Designing a nanobody against glycine cleavage system protein H

The target is protein H from Clostridia, a small carrier protein of the glycine cleavage system. The site combines a partly nonpolar patch, formed by helix and strand residues, with exposed loops and helices near the C-terminus.

Target sequence: MTEHTVLDGYFYTKDDTWVRKTETGSIRFGITDYAQQKLKRIEYLSLPDVGEKVGQFEALGEIESMKAVSELISPLTGQVKAVNGQATDTPSLVNQRPFETGWLLELDCEDFGAQTRALMDAAAYRAYRGQ

Starting nanobody: QVQLVESGGGLVQAGGSLRLSCAASGSISNIYRMGWYRQAPGKQRELVAVIAVGGVTRYADSVEGRSTISSDNAKNTVYLQLSSLKPEDTAVYYCNALVYNPDGPFSHSQYWGQGTQVTVSS

Predicted starting complex, target first:
């Protein structure tokens, strides 16, 4: 099994996304190191606009890699606060630094604690992906 | 594969109530969201309500305050209680499930039931 990075303190989905709370209280969302490895080069991201509402486990956009176009599923219910323009302009940042400069969206998320009940912590995600 | 079977539709007078049920069967262990959508003649299918594993719900504005989605995890069944029904609620109501497939990233499927007719008479 190829090793991939999983960060403690983040939450994860079975669709291979991560979330973390930022210092300002908003929630940042991206794809995992496992996902970017399996997708290979990311070529295009279709993401919602600032102000749009998204629902937990509902489609919010698309991610296009050299291998396929896939539907991105939101990890949380919330309102889009920011979109990472660097990632949309240069999608290879998602491959290079999926947890840092390769983030996708920030969300204003009410009741984040309750919503994490449907998510995995790092240990659970490592077990899910065979680490 | 997942099969979804709706029940509880029918004819009801305006102001009345109805409870829709959706039972899931098959390969159900990876269902992460279930919900209800509806489609009136000549209109696009629209969200009514969803419930995620873990219990978080979301409602369309048109039914908020008049609907409750709930689940019975032991029966793999979700319910939609509609009250204060209006003629505008007349539609075919479809159950939907989102299922994750662990084979690789973004490997998920949505499943749909056949629909159940709700008709609200004035």
């Amino acid at each position: 099994m190829t090793e991939h990075t999983v960060l403690d303190g983040y939450f994860y989905t079975k669709d291979d996304t991560w979330v973390r709370k930022t210092e300002t209280g908003s929630i940042r969302f991206g794809i995992t190191d496992y996902a970017q490895q399996k997708l290979k080069r990311i070529e295009y991201l279709s993401l919602p606009d600032v102000g749009e509402k998204v629902g937990q486990f509902e489609a919010l956009g698309e991610i296009e890699s050299m291998k396929a176009v896939s539907e991105l599923i939101s990890p949380l219910t919330g309102q889009v606060k920011a979109v990472n323009g660097q990632a949309t302009d240069t999608p290879s940042l998602v491959n290079q630094r999926p947890f840092e400069t390769g983030w996708l969206l920030e969300l204003d998320c009410e009741d984040f604690g309750a919503q994490t009940r449907a998510l995995m912590d790092a240990a659970a995600y490592r077990a899910y992906r065979g680490q | 594969q997942v099969q979804l079977v709706e029940s509880g539709g029918g004819l009801v007078q305006a102001g009345g109530s109805l409870r829709l049920s959706c039972a899931a069967s098959g390969s159900i262990s990876n269902i992460y969201r279930m919900g209800w959508y509806r489609q009136a003649p000549g209109k696009q299918r629209e969200l009514v309500a969803v419930i995620a594993v873990g219990g978080v719900t979301r409602y369309a504005d048109s039914v908020e305050g008049r609907s409750t989605i709930s689940s019975d995890n032991a029966k793999n069944t979700v319910y939609l209680q509609l009250s204060s029904l209006k003629p505008e609620d007349t539609a075919v109501y479809y159950c939907n499930a989102l299922v994750y497939n662990p084979d690789g990233p973004f490997s998920h499927s949505q499943y749909w039931g056949q629909g159940t007719q709700v008709t609200v008479s004035s």

Numbering is sequential along each chain, with no antibody scheme. Every structure and binding outcome here is computed, and none is measured. Each mutant is made from the baseline, the best design so far, and compared with it. All changes are in the binder.

What happens when Tyr100, in CDR3, becomes His?

Prediction: Computed binding goes up, and His100 joins the baseline. Tyr lies against target Lys14 and Asp15. His keeps these contacts and adds hydrogen bonds to the Lys14 backbone, Asp15 and Tyr128. Its smaller ring may suit this polar spot better.

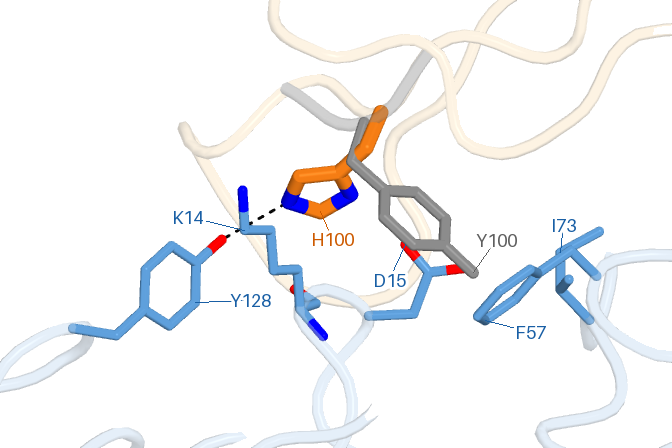
Binder Tyr100 to His near target Lys14, Asp15 and Tyr128, with the old side chain gray, the new one orange and target residues blue. These views use one predicted model apiece and draw its polar contacts as dashes; the text counts only contacts that most of the models share.

How does Leu98 to Ala, in CDR3, fare?

Prediction: The mutant ranks lower and is dropped. Leu rests against target Phe57, whereas Ala makes no lasting contact. Binder Tyr32 and His100 also lose hydrogen bonds to the target backbone, so a larger nonpolar side chain may support its neighbours.

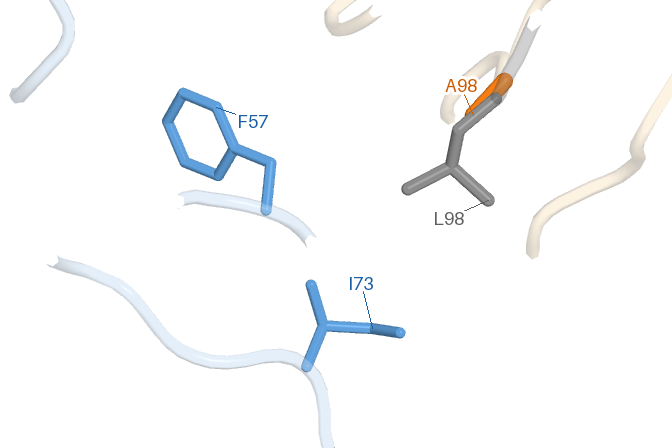
Binder Leu98 to Ala, with target Phe57 and Ile73.

What does Val53 to Ile do in CDR2?

Prediction: The ranking is about the same, and Val stays. Both side chains only graze target Phe57 and Ala118, so the extra carbon seems to find nothing to fill.

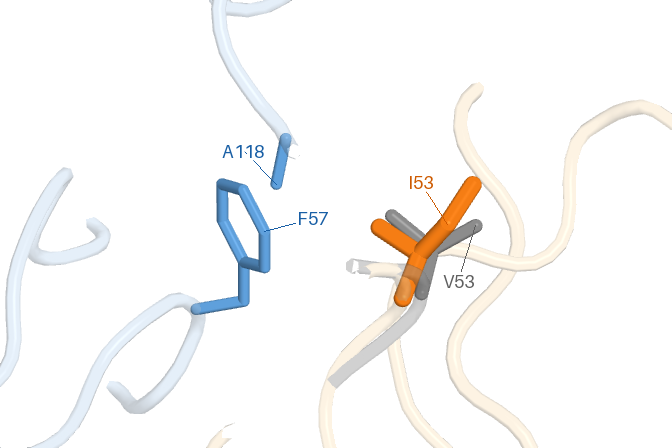
Binder Val53 to Ile, with target Phe57 and Ala118.

What follows from Val50 to Ala in CDR2 together with Phe106 to Leu in CDR3?

Prediction: Predicted affinity increases, and both changes are kept. Val50 only brushes target Glu58, and Ala loses that contact. Leu106 keeps Phe's contacts with target Ile31 and Leu39, trading Asp15, Thr17 and Leu72 for Asp16 and Ser70. A flexible aliphatic side chain may fit this patch more easily, but neither change is tested alone.

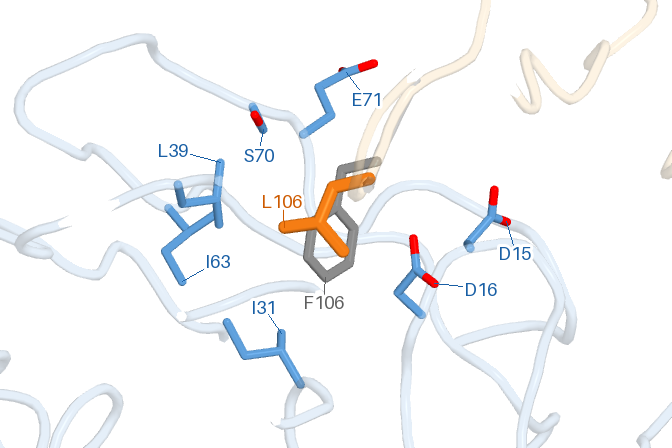
Binder Phe106 to Leu, with target Asp16, Ile31, Leu39 and Ser70.

What is the effect of Leu106 to Asp?

Prediction: Computed binding goes down sharply, so Leu stays. Asp holds none of Leu's contacts, and binder Pro105 comes away from target Ala35 and Lys38. A carboxylate is probably a poor match for nonpolar Ile31 and Leu39 and acidic Asp16.

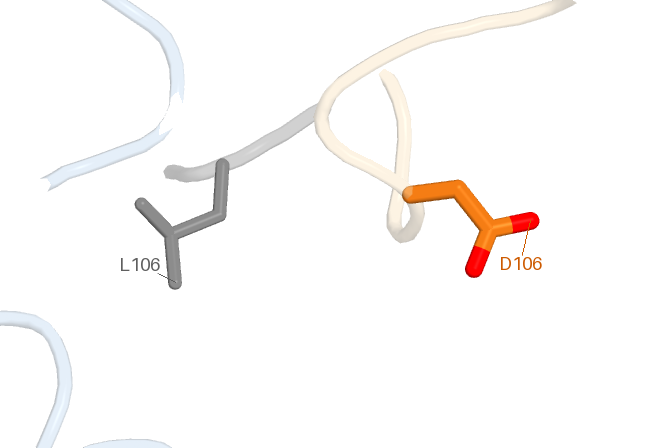
Binder Leu106 to Asp, with the old binder overlaid on the new pose and no target residues drawn.

How does Pro105 to Asn fare alongside Leu106 to Tyr, both in CDR3?

Prediction: This mutant ranks far lower and is set aside. In the baseline, Pro105 lies on target Ala35, Lys38 and Leu39, with Leu106 in the adjoining patch. The mutant cannot be placed reliably, so its contacts are unknown. Adding polar groups at both positions may disrupt the nonpolar fit.

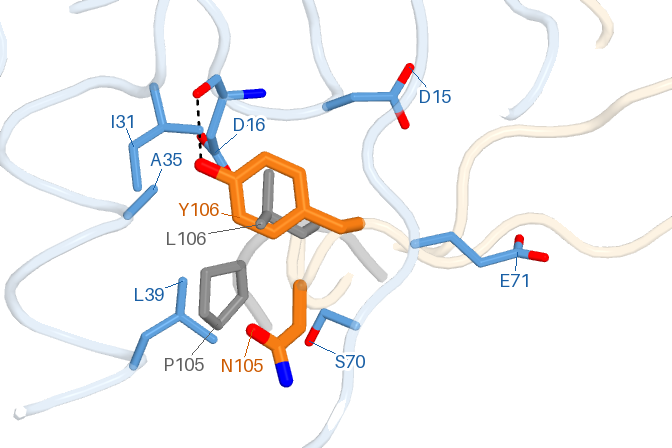
Binder Pro105 to Asn and Leu106 to Tyr, with target Ile31, Ala35 and Leu39.

And Pro105 to Asn with Tyr32 to Asn, in CDR1?

Prediction: Predicted affinity decreases, and neither change is kept. Asn32 still meets target Phe57, as Tyr does. Asn105 only skims Asp16, Lys38 and Ser70, giving up proline's close fit against the helix. That loss is a plausible cause, though Asn32 may contribute.

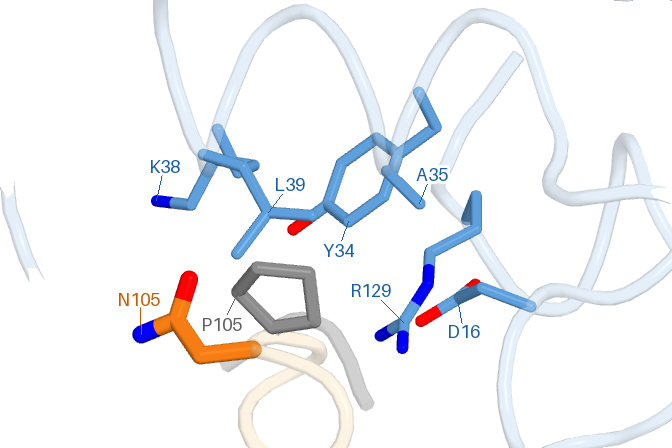
Binder Pro105 to Asn, with target Asp16, Ala35, Lys38 and Leu39.

What comes of Arg58 to Gln in CDR2 with Leu98 to Ile?

Prediction: The pair ranks higher and enters the baseline. Binder Gln58 replaces Arg's salt bridge to target Glu58 with a hydrogen bond. Ile98 touches Phe57 more lightly than Leu and leaves Ile73. Meanwhile, binder Tyr32, Arg33 and Leu106 gain hydrogen bonds to the target backbone. The interface may settle better overall, but the credit cannot be divided.

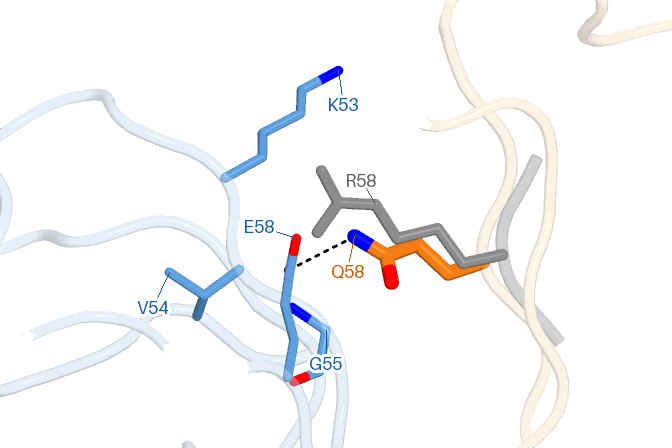
Binder Arg58 to Gln, with target Lys53, Gly55 and Glu58.

What happens with Leu106 to His?

Prediction: A large decrease in predicted affinity leaves the baseline as it is. His hydrogen bonds to the backbone of target Asp15 but loses Leu's contacts with Ile31, Leu39, Ile63 and Ser70. A polar ring apparently cannot replace that nonpolar packing.

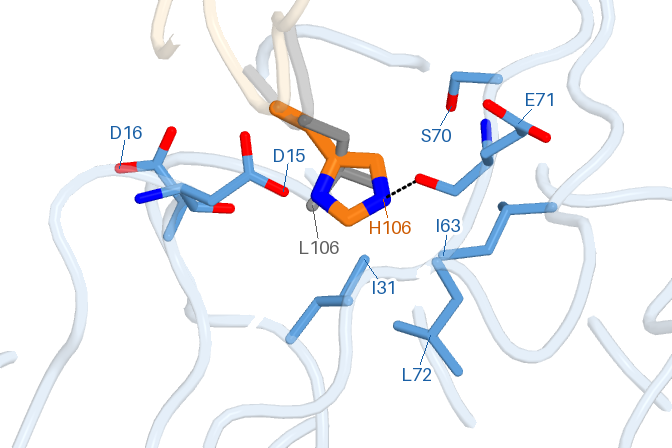
Binder Leu106 to His, with target Asp15, Ile31, Ile63 and Ser70.

How does the binder respond to Gln58 to Ser?

Prediction: Computed binding goes down steeply, and Gln stays. Ser loses the hydrogen bond to target Glu58 and only brushes Gly55 and Thr77. Both Arg and Gln reach Glu58, so Ser is probably too short.

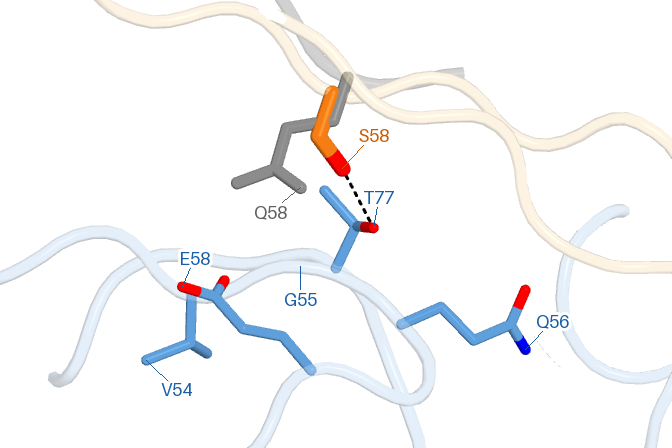
Binder Gln58 to Ser, with target Gly55, Glu58 and Thr77.

What does His100 to Pro do?

Prediction: It ranks higher, and Pro100 is carried forward. Pro keeps the contact with target Lys14 but gives up the hydrogen bond to Tyr128. Binder Leu106 shifts its backbone hydrogen bond from target Asp15 to Asp16 and gains contact with Ala35. Since Tyr, His and Pro rank successively higher, compactness and loop shape may matter more here than hydrogen bonding.

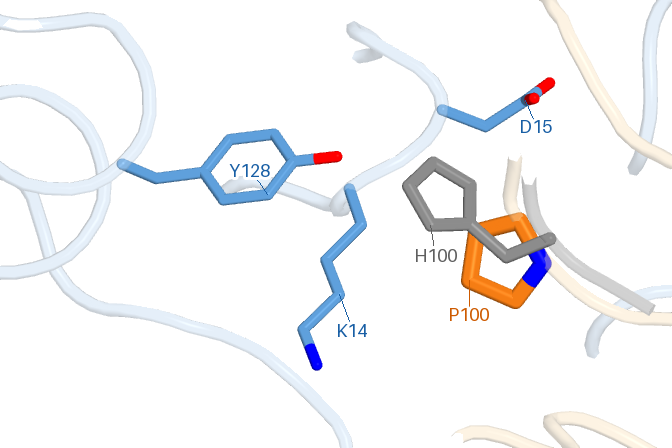
Binder His100 to Pro, with target Lys14, Asp15 and Tyr128.

What about Ala52 to Gly in CDR2 with Ser107 to Arg in CDR3?

Prediction: Predicted affinity decreases greatly, and both are discarded. Gly loses Ala's contacts with target Gln56 and Phe57, and binder Gln58 loses its bond to target Glu58. Arg107, like Ser, only grazes Asp15. The missing methyl group may loosen CDR2, though the changes are not separated.

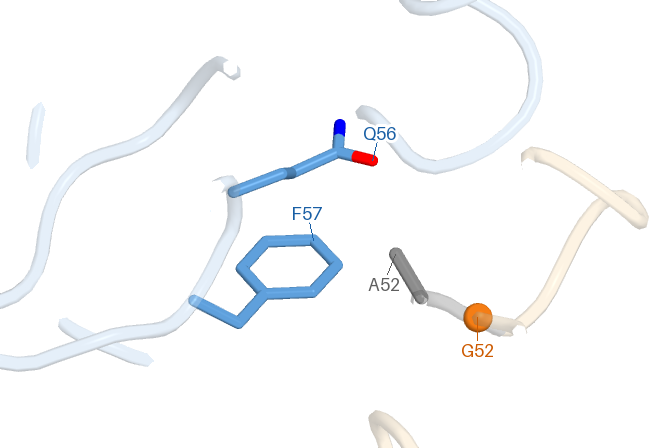
Binder Ala52 to Gly, with target Gln56 and Phe57.

How do Val56 to Gly in CDR2 and Leu106 to Phe fare together?

Prediction: The mutant ranks much lower and is not kept. Gly gives up Val's contact with target Gln115. Phe still meets Ile31, Leu39 and Ile63 but lacks Leu's contact with Ala35 and backbone hydrogen bond to Asp16. Either change could be responsible.

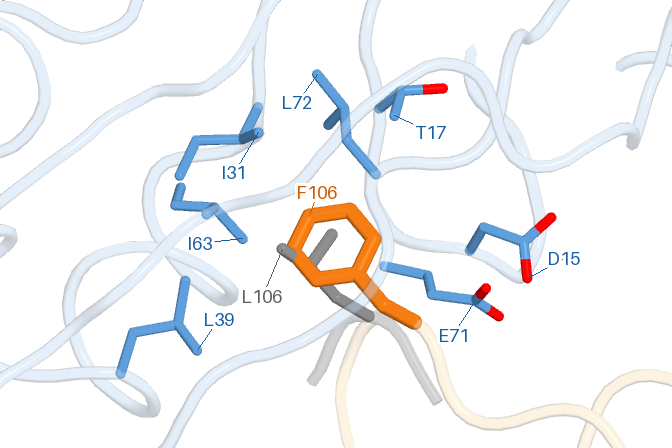
Binder Leu106 to Phe, with target Ile31, Leu39, Ile63 and Leu72.

What is the result of Val53 to Pro?

Prediction: Computed binding goes down markedly, so Val remains. Val rests on target Ala118, while Pro makes only glancing contact with it and Phe57. This small difference hardly explains the drop. Since Ile is tolerated, proline's constrained backbone may be distorting CDR2.

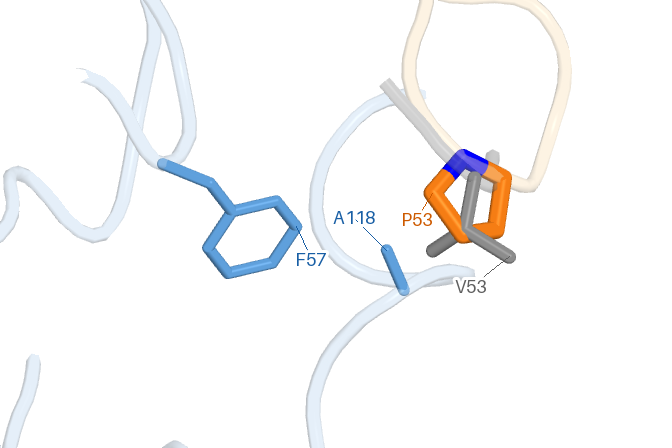
Binder Val53 to Pro, with target Phe57 and Ala118.

What does Asn30 to Leu do in CDR1?

Prediction: Predicted affinity is essentially unchanged, and Asn is retained. A hydrogen bond to target Lys14 gives way to packing against the same residue. Lysine has both a charged tip and a hydrocarbon stem, which may let it accept either partner.

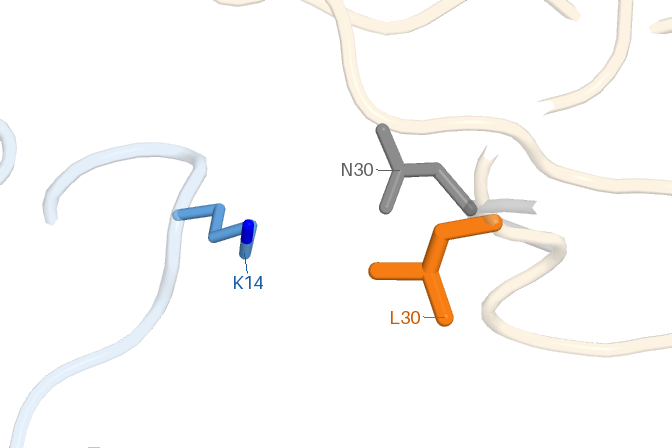
Binder Asn30 to Leu, with target Lys14.

How does Gly54 to Asn fare in CDR2?

Prediction: It ranks lower, and Gly stays. Gly only brushes target Arg117 and Ala118. Asn sits against Ala118 and hydrogen bonds to Gln56 and the backbones of Ala114 and Gln115. These added contacts do not explain the loss; the loop may need a shape that glycine adopts more easily.

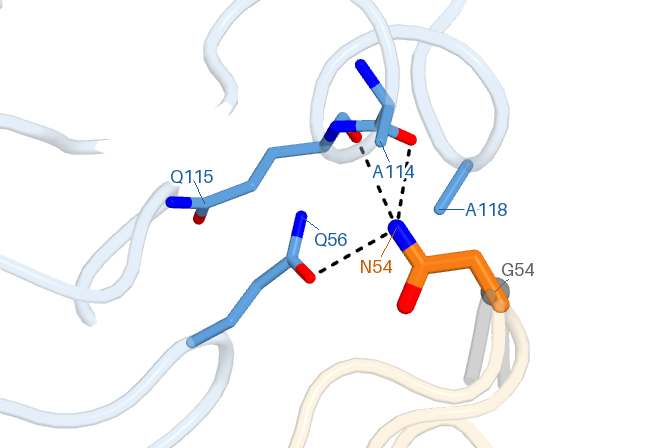
Binder Gly54 to Asn, with target Gln56, Ala114, Gln115 and Ala118.

What follows from Pro102 to Leu with Leu106 to Ile, both in CDR3?

Prediction: Computed binding holds about level, and the baseline stands. Leu102 keeps Pro's contact with target Tyr128 and backbone hydrogen bond to Arg129, and also reaches Lys14. Ile106 retains Ile31 and Ala35, loses Leu39 and Ile63, and makes backbone hydrogen bonds to Asp15 and Ser70. Both aliphatic replacements seem tolerated, though their effects could offset each other.

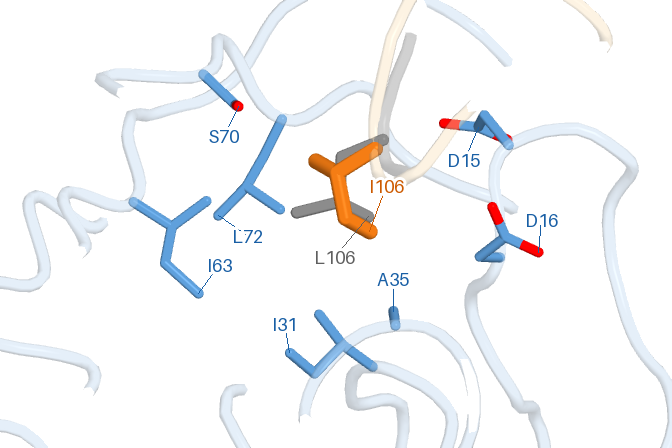
Binder Leu106 to Ile, with target Asp15, Ile31, Ala35 and Ser70.

The best design carries Val50 to Ala, Arg58 to Gln, Leu98 to Ile, Tyr100 to Pro and Phe106 to Leu. It ranks far higher than the start, and its interface is predicted with confidence.

Final nanobody: QVQLVESGGGLVQAGGSLRLSCAASGSISNIYRMGWYRQAPGKQRELVAAIAVGGVTQYADSVEGRSTISSDNAKNTVYLQLSSLKPEDTAVYYCNAIVPNPDGPLSHSQYWGQGTQVTVSS

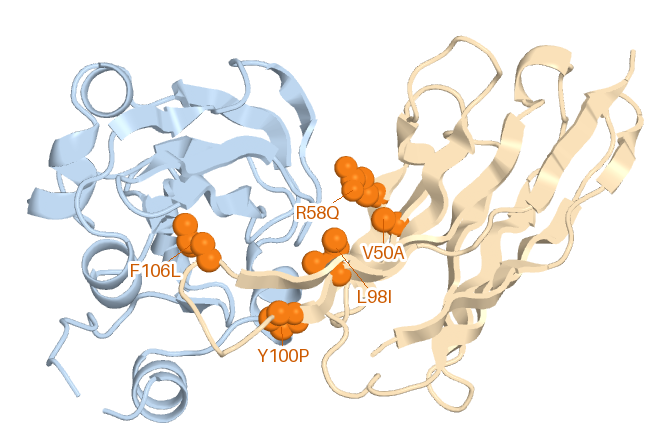
The final complex, with the target pale blue, the binder pale orange and side chains that differ from the start as orange spheres.

The predictions favor an aliphatic side chain, best supported as Leu, at binder position 106, against target Ile31, Ala35, Leu39 and Ile63. Beside it they favor Pro105 on the helix, and at position 100 a compact Pro near target Lys14. Binder position 58 appears to need a polar side chain long enough to reach target Glu58, such as Gln. Around target Phe57, the favored design keeps binder Tyr32, Arg33, Ala52 and a branched nonpolar residue at 98. Binder Val53 and Val56 meet the helix bearing target Gln115 and Ala118, and Gly is preferred to Asn at 54.

The predictions disfavor Asp or His at binder position 106, Ser at 58, Ala at 98 and Pro at 53. Asn105, Tyr106, Gly52, Gly56 and Arg107 are also suspect, though each appears only in paired changes. Extra hydrogen bonds alone do not reliably raise computed binding to this target.